# Tuning a minibinder against a MobA-like protein

A tyrosine on one of the target's helices offers a binder both an aromatic ring to lean on and a hydroxyl to hydrogen-bond with. It belongs to a MobA-like NTP transferase domain-containing protein from Candidatus Thermoplasmatota, paired here with an 85-residue minibinder.

Target sequence: MTVLVLVGGRGSRLGGPKHSAPLCGKPLLRWVLDSVPSDLGEVIVVSPVRPGGLDDADWIWDPGKGPAVALRTAAEHLDGRALLVGGDMPLLEPDALRLVYKIPSEATVPLWSNGFMEPLHAAYDMGAVLRTTSNSLHGLVWELNPALVSAEYMVWRFGSHIFFNVNTEEDLARATRILRSLRSRECS

Starting binder: DIYEDLDLDDEEFEDIMILFKAMIEIAKKFKKGFKKVLKRILKFIDFLKKKSENDEERQESLEKIKKKVKKAMKKHEEEEEKEER

This is the structural model for those sequences.
């Protein structure tokens, strides 16, 4: 099994590269990488520029043309099934990722009852991804006739934090409070 | 084919059963577009029934949810026919 961590964007709302923004004294990307235990397989960062300090993760270049293009670019290097997560999701839960991975389809994607998806917390068949043409991840998912899973159930089971993205200083403050509650030994 | 090596413990099985029920409820809210999703759920249910031939508790749970999915699919077909009038 492979876990793809999509790193992109320039982090303009955070005054610099988003993946290096400090969260409880540790880079945001490090929280994401540490949230994916080694038993879920190899971790590969997908980004236009290799992030610094990645001794424990491989890297695949992508052209910086959005998440659908990034996923297809990564799929050229991979076979089989992979998890895709956002590099701005520092509060992932391994069991939530395992649940998505174990429901087999060309794409297994959490869906909110209002119609929004979580395509950056999902599993994909890399061969099927290569056959897609959409420039949006949402459109790519629908080209695959996905298995859709209730995002509300996942939040109830694993916590509302599992889909949390960090984009702003306010988001960093919220993530800090959540980490202090859940993982006080790592964030005091 | 993509289901070939699936192995579920009892907790994972129960999580998937609850997810199927939740997806049926989501499908009731959408006008159209979920028929293919429900068909994939049926295919997965049939695969799990085959893998669980000697587990009567799982067989019973899977059969109950299969009936609910089929009912939801029929409801979508009936609504499509009414809207074409």
């Amino acid at each position: 099994m492979t876990v793809l961590v999509l790193v992109g964007g320039r982090g303009s709302r955070l005054g610099g590269p988003k993946h290096s923004a400090p969260l409880c004294g540790k880079p945001l990307l490090r929280w994401v990488l540490d949230s994916v235990p080694s038993d879920l397989g190899e971790v590969i960062v997908v980004s236009p520029v290799r992030p610094g300090g990645l001794d424990d993760a491989d890297w695949i270049w992508d052209p910086g043309k959005g998440p659908a293009v990034a996923l297809r670019t990564a799929a050229e290097h991979l076979d089989g099934r992979a998890l895709l997560v956002g590099g701005d999701m520092p509060l992932l839960e391994p069991d939530a990722l395992r649940l998505v991975y174990k429901i087999p389809s060309e794409a297994t994607v959490p869906l909110w009852s209002n119609g929004f998806m979580e395509p950056l917390h999902a599993a994909y068949d890399m061969g099927a991804v290569l056959r897609t043409t959409s420039n949006s991840l949402h459109g790519l998912v629908w080209e695959l006739n996905p298995a859709l899973v209730s995002a509300e159930y996942m939040v109830w089971r694993f916590g509302s934090h599992i889909f949390f993205n960090v984009n702003t200083e306010e988001d960093l403050a919220r993530a800090t409070r959540i980490l202090r509650s859940l993982r006080s030994r790592e964030c005091s | 084919d993509i289901y070939e090596d699936l192995d579920l413990d009892d907790e994972e099985f129960e999580d998937i059963m609850i997810l199927f029920k939740a997806m049926i409820e989501i499908a009731k809210k959408f006008k159209k577009g979920f028929k293919k999703v429900l068909k994939r759920i049926l295919k997965f249910i049939d695969f799990l029934k085959k893998k669980s031939e000697n587990d009567e508790e799982r067989q019973e749970s899977l059969e109950k949810i299969k009936k609910k999915v089929k009912k939801a699919m029929k409801k979508h077909e009936e609504e499509e026919e009414k809207e074409e009038r």

At the start, the binder's first helix lies against that tyrosine, Tyr153, and the target strand from Leu148 to Ser150. Its opening loop and second helix meet the target around Pro104.

All structures and binding effects here are computed, and none has been tested experimentally. Each round mutates the parent sequence, meaning the best binder so far.

## Round 1: Phe34Ile

Q: What does Phe34Ile do in the binder's second helix?

A: It ranks worse, and Phe34 stays. The phenylalanine has no consistent contact with the target, yet with isoleucine the binder cannot be placed reliably. The ring may support the binder's own fold.

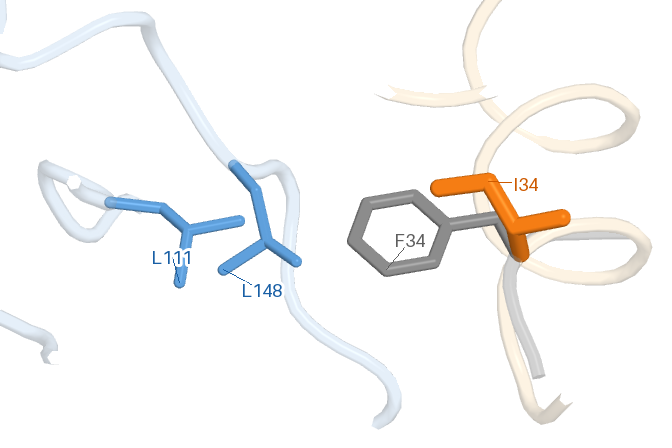
Phe34Ile, with the old side chain gray, the new one orange, and target residues Leu111 and Leu148 blue. Here and below, any dashes link polar atoms that lie close in one sampled model; the description keeps to bonds found in a majority of the models.

## Round 2: Ile26Leu

Q: Does moving a methyl branch with Ile26Leu matter in the first helix?

A: The ranking hardly moves, so the parent sequence stands. Leucine still touches target Ser113 but trades Ser150 for Leu111, while binder Arg40 loses its hold on target Asn145.

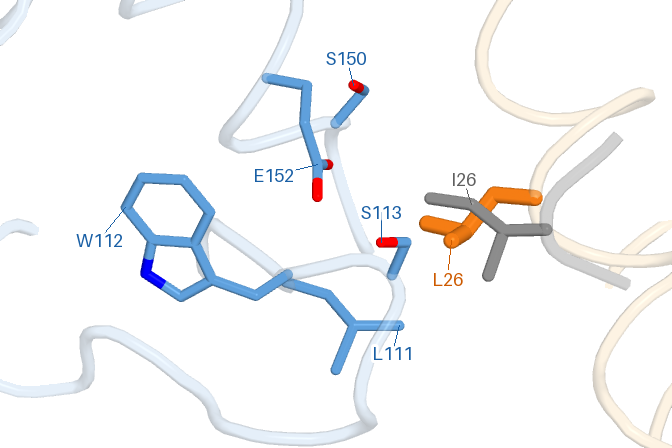
Ile26Leu beside target Leu111, Ser113 and Ser150.

## Round 3: Met23Ser and Gly33His

Q: What follows from Met23Ser in the first helix and Gly33His in the second?

A: The pair comes out ahead in the prediction and is kept. Methionine rests along target Leu148 to Ser150, whereas serine hydrogen-bonds to the Leu148 backbone. Histidine reaches target Trp142, where glycine had no steady partner. Binder Arg40 also shifts from target Asn145 to Ser105. Either mutation could supply the gain.

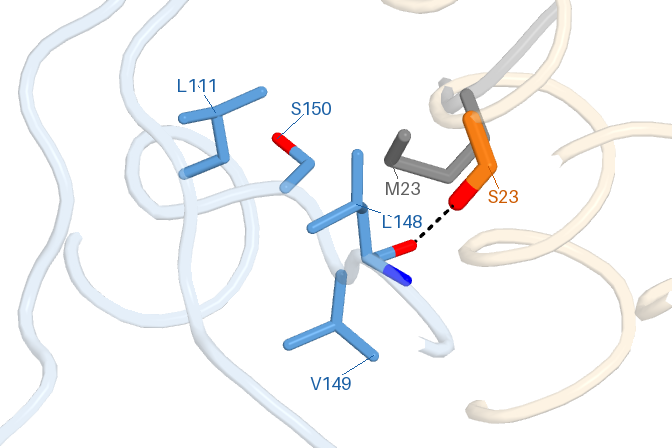
Met23Ser beside target Leu148, Val149 and Ser150.

## Round 4: Asp15Trp and Ser23Phe

Q: How does the first helix take the aromatic mutations Asp15Trp and Ser23Phe?

A: The modelled interface deteriorates sharply, and both are discarded. No dependable binding arrangement emerges. Tryptophan cannot reproduce aspartate's salt bridge to target Arg157 or accept its hydrogen bond from Tyr153, and phenylalanine lacks serine's hydroxyl. Lost polar pairing and added bulk are both plausible causes.

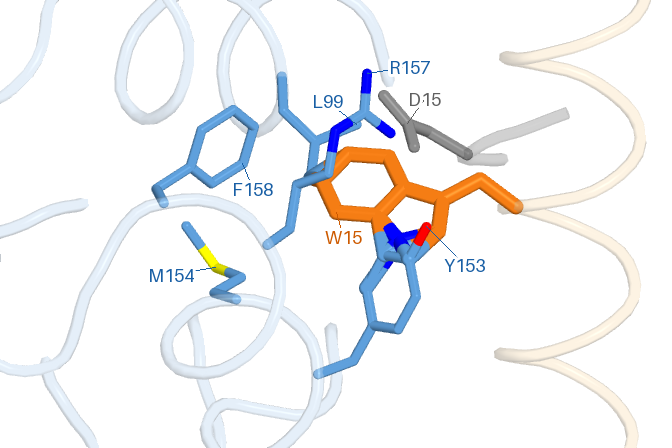
Asp15Trp near target Leu99, Tyr153 and Arg157.

## Round 5: Arg40Phe

Q: What happens when Arg40Phe swaps a charge for a ring in the second helix?

A: It is predicted to stabilize the complex and joins the parent sequence. Arginine hydrogen-bonds to target Ser105. Phenylalanine gives up that bond but spreads across target Ile103, Pro104, Ser105 and Ala147. Covering this mostly nonpolar patch probably outweighs the loss.

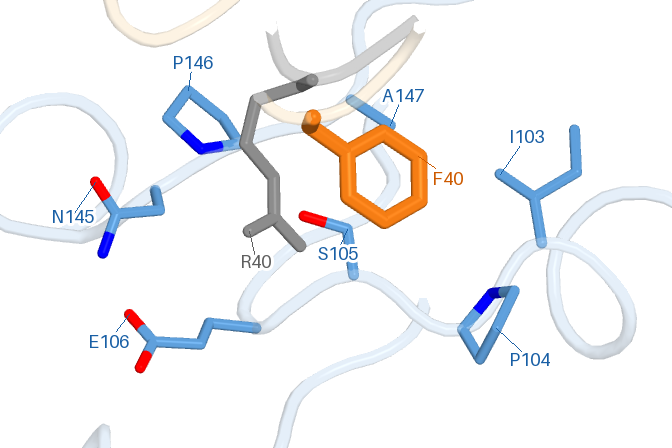
Arg40Phe among target Ile103, Pro104, Ser105 and Ala147.

## Round 6: Tyr3Ile and Glu12Thr

Q: How do Tyr3Ile in the opening loop and Glu12Thr in the first helix fare?

A: They rank far worse and are dropped. Isoleucine still touches target Pro104 but loses tyrosine's hydrogen bond to its backbone. Threonine replaces the salt bridge to target Lys102 with a hydrogen bond, and binder Asp7 loses its backbone bond to that lysine. A weakened polar network is the likely cause, though each mutation's share is unknown.

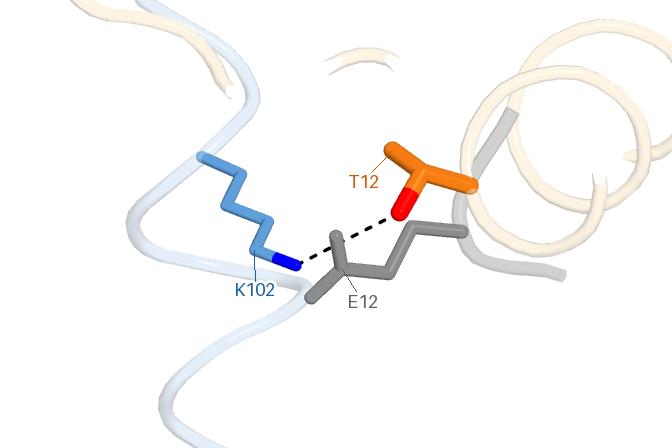
Glu12Thr next to target Lys102.

## Round 7: Leu6Ala and Leu19Asn

Q: What comes of Leu6Ala in the opening loop with Leu19Asn in the first helix?

A: This variant comes out behind in the prediction, so both leucines remain. Binder position 6 moves from target Lys102 to Pro104. Asparagine bonds to the backbone of target Leu148 and Ser150 but gives up leucine's contact with Leu99 and Tyr153. The new bonds may not repay the lost hydrophobic burial.

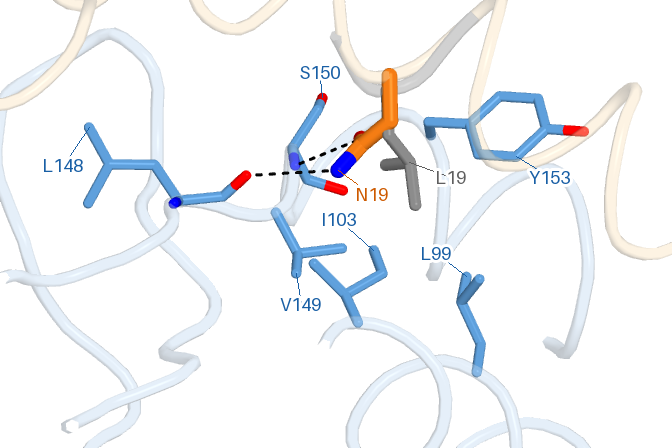
Leu19Asn among target Leu99, Leu148, Ser150 and Tyr153.

## Round 8: Lys36Arg

Q: Lys36Arg keeps a positive charge in the second helix, so does anything change?

A: The design ranks worse, and lysine is retained. Lysine bonds to the backbone of target Trp142 and Leu144 and lies along Asn145 and Pro146. Arginine engages only Trp142. The compact amino group seems to fit these backbone carbonyls better than a broad guanidinium does.

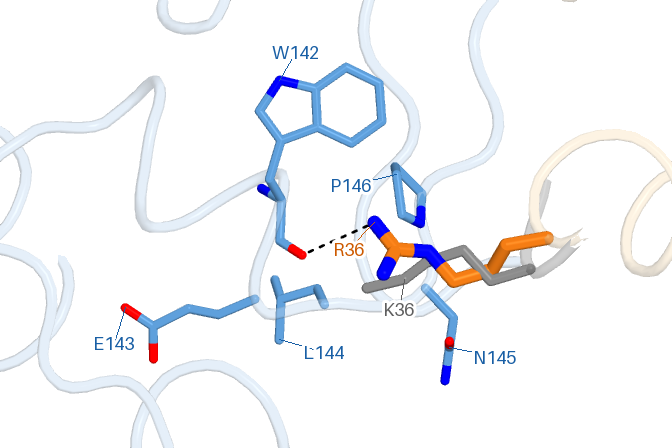
Lys36Arg beside the target stretch from Trp142 to Pro146.

## Round 9: Leu6Val and Ala22Glu

Q: What about Leu6Val in the opening loop with Ala22Glu in the first helix?

A: The modelled interface improves, and both carry forward. Valine shifts from target Lys102 to Pro104. Alanine only grazes target Ser150, while glutamate rests against it and forms a hydrogen bond. That longer reach may help, but valine's contribution cannot be separated from it.

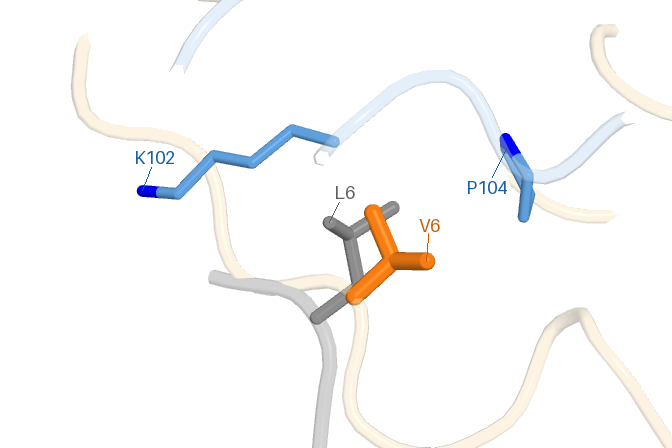
Leu6Val near target Lys102 and Pro104.

## Round 10: Glu22Leu

Q: How does the new glutamate compare with a nonpolar replacement, Glu22Leu?

A: Leucine ranks better and is adopted. It forfeits the hydrogen bond to target Ser150, but stays against that residue and also reaches Tyr153. A hydrophobic neighbor for the ring appears to be worth more here than the polar bond.

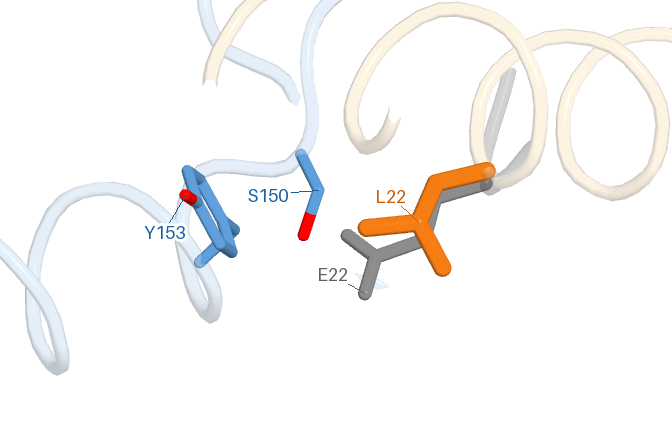
Glu22Leu beside target Ser150 and Tyr153.

## Round 11: Ile16Leu

Q: What does the isomer swap Ile16Leu do in the first helix?

A: It is predicted to destabilize the complex, so isoleucine stays. Isoleucine spans target Leu99 and Ile103, whereas leucine meets only Ile103. Since the side chains are equal in size, the position of the branch probably decides the fit.

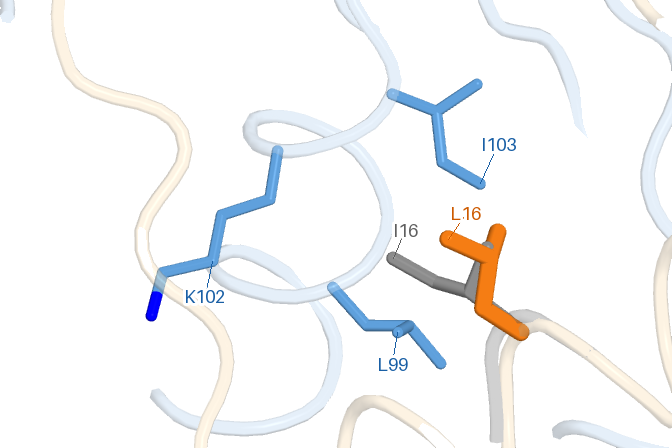
Ile16Leu near target Leu99, Lys102 and Ile103.

## Round 12: Ile2Leu and Phe40Asn

Q: Where do Ile2Leu in the opening loop and Phe40Asn in the second helix lead?

A: Together they come out ahead in the prediction, giving a new parent sequence. Binder position 2 leaves target Pro104 for Arg81, Ser105 and Asp125. Asparagine replaces the ring's nonpolar contacts with hydrogen bonds to target Ser105 and the backbone of Asn145 and Pro146. A short amide may suit the space between these loops, although neither mutation is tried alone.

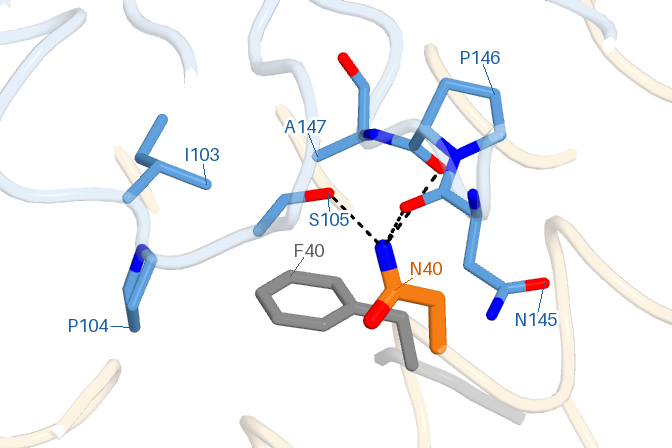
Phe40Asn among target Ser105, Asn145 and Pro146.

## Round 13: Phe30Tyr

Q: What does Phe30Tyr do in the loop between the binder's helices?

A: The prediction is essentially level, and phenylalanine remains. Both rings sit against target Leu111 and Trp142, and the added hydroxyl finds no bonding partner on the target. Binder Ile26 slips off target Leu111 with little apparent cost.

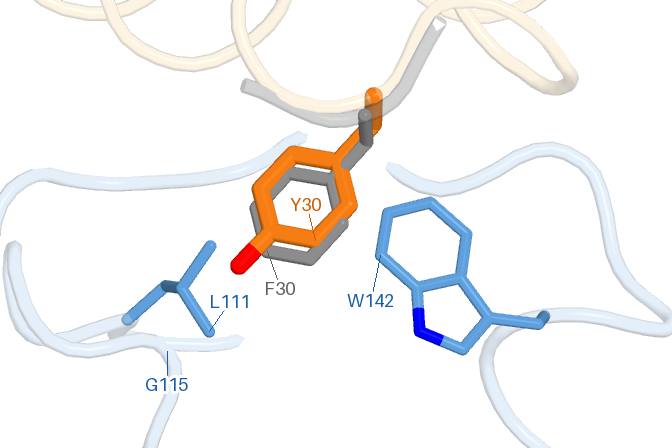
Phe30Tyr near target Leu111, Gly115 and Trp142.

## Round 14: Leu19Phe and Phe44Trp

Q: How do the larger side chains of Leu19Phe in the first helix and Phe44Trp in the second perform?

A: The modelled interface deteriorates, and neither is kept. Phenylalanine gains target Ile103 and Met154 but loses Ser150, while tryptophan covers the same target Ile103 and Pro104 as its predecessor. The contacts alone do not explain the decline.

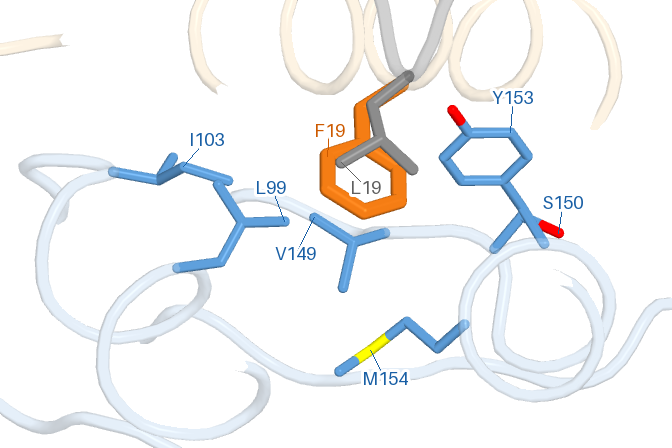
Leu19Phe among target Leu99, Ile103, Tyr153 and Met154.

## Round 15: Ser23Phe

Q: What does Ser23Phe do by itself in the first helix?

A: It ranks worse, so serine stays. The ring lies on target Leu148 and Val149 but sacrifices the backbone hydrogen bond. Binder Leu19 also loses target Ser150, and binder Val37 loses target Leu148, suggesting that bulk here displaces neighbors from the strand.

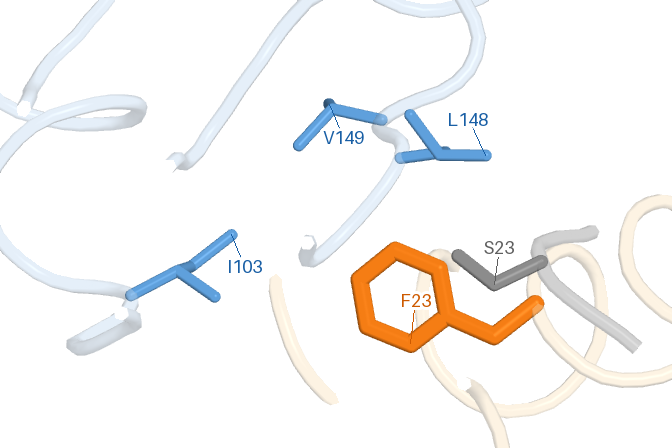
Ser23Phe near target Ile103, Leu148 and Val149.

## The resulting design

The best design is the one from round 12: DLYEDVDLDDEEFEDIMILFKLSIEIAKKFKKHFKKVLKNILKFIDFLKKKSENDEERQESLEKIKKKVKKAMKKHEEEEEKEER

It carries Ile2Leu, Leu6Val, Ala22Leu, Met23Ser, Gly33His and Arg40Asn. It ranks far better than the starting binder, and its interface is predicted with confidence.

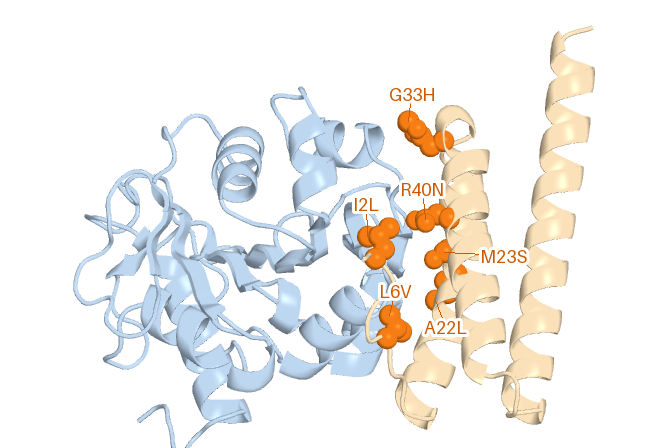
The final complex, with the target pale blue, the binder pale orange, and side chains that differ from the start as orange spheres.

## What this target wants

The predictions favor an aliphatic face on the first helix: binder Ile16 against target Leu99 and Ile103, and binder Leu19 and Leu22 against target Tyr153. Acidic side chains border it, with binder Glu12 pairing with target Lys102, and binder Glu11 and Asp15 with target Arg157. Rings cover other patches, with binder Phe30 and His33 on target Trp142, and binder Tyr3 and Phe44 on target Pro104.

Where the target exposes backbone, the favored design offers hydrogen bonds from binder Ser23, Lys36 and Asn40, although phenylalanine also outranks arginine at position 40.

The predictions argue against the binder mutations Ile16Leu, Ser23Phe, Phe34Ile and Lys36Arg. On the less direct evidence of paired mutations, they also discourage removing the acids at positions 12 and 15, or making position 19 polar or aromatic.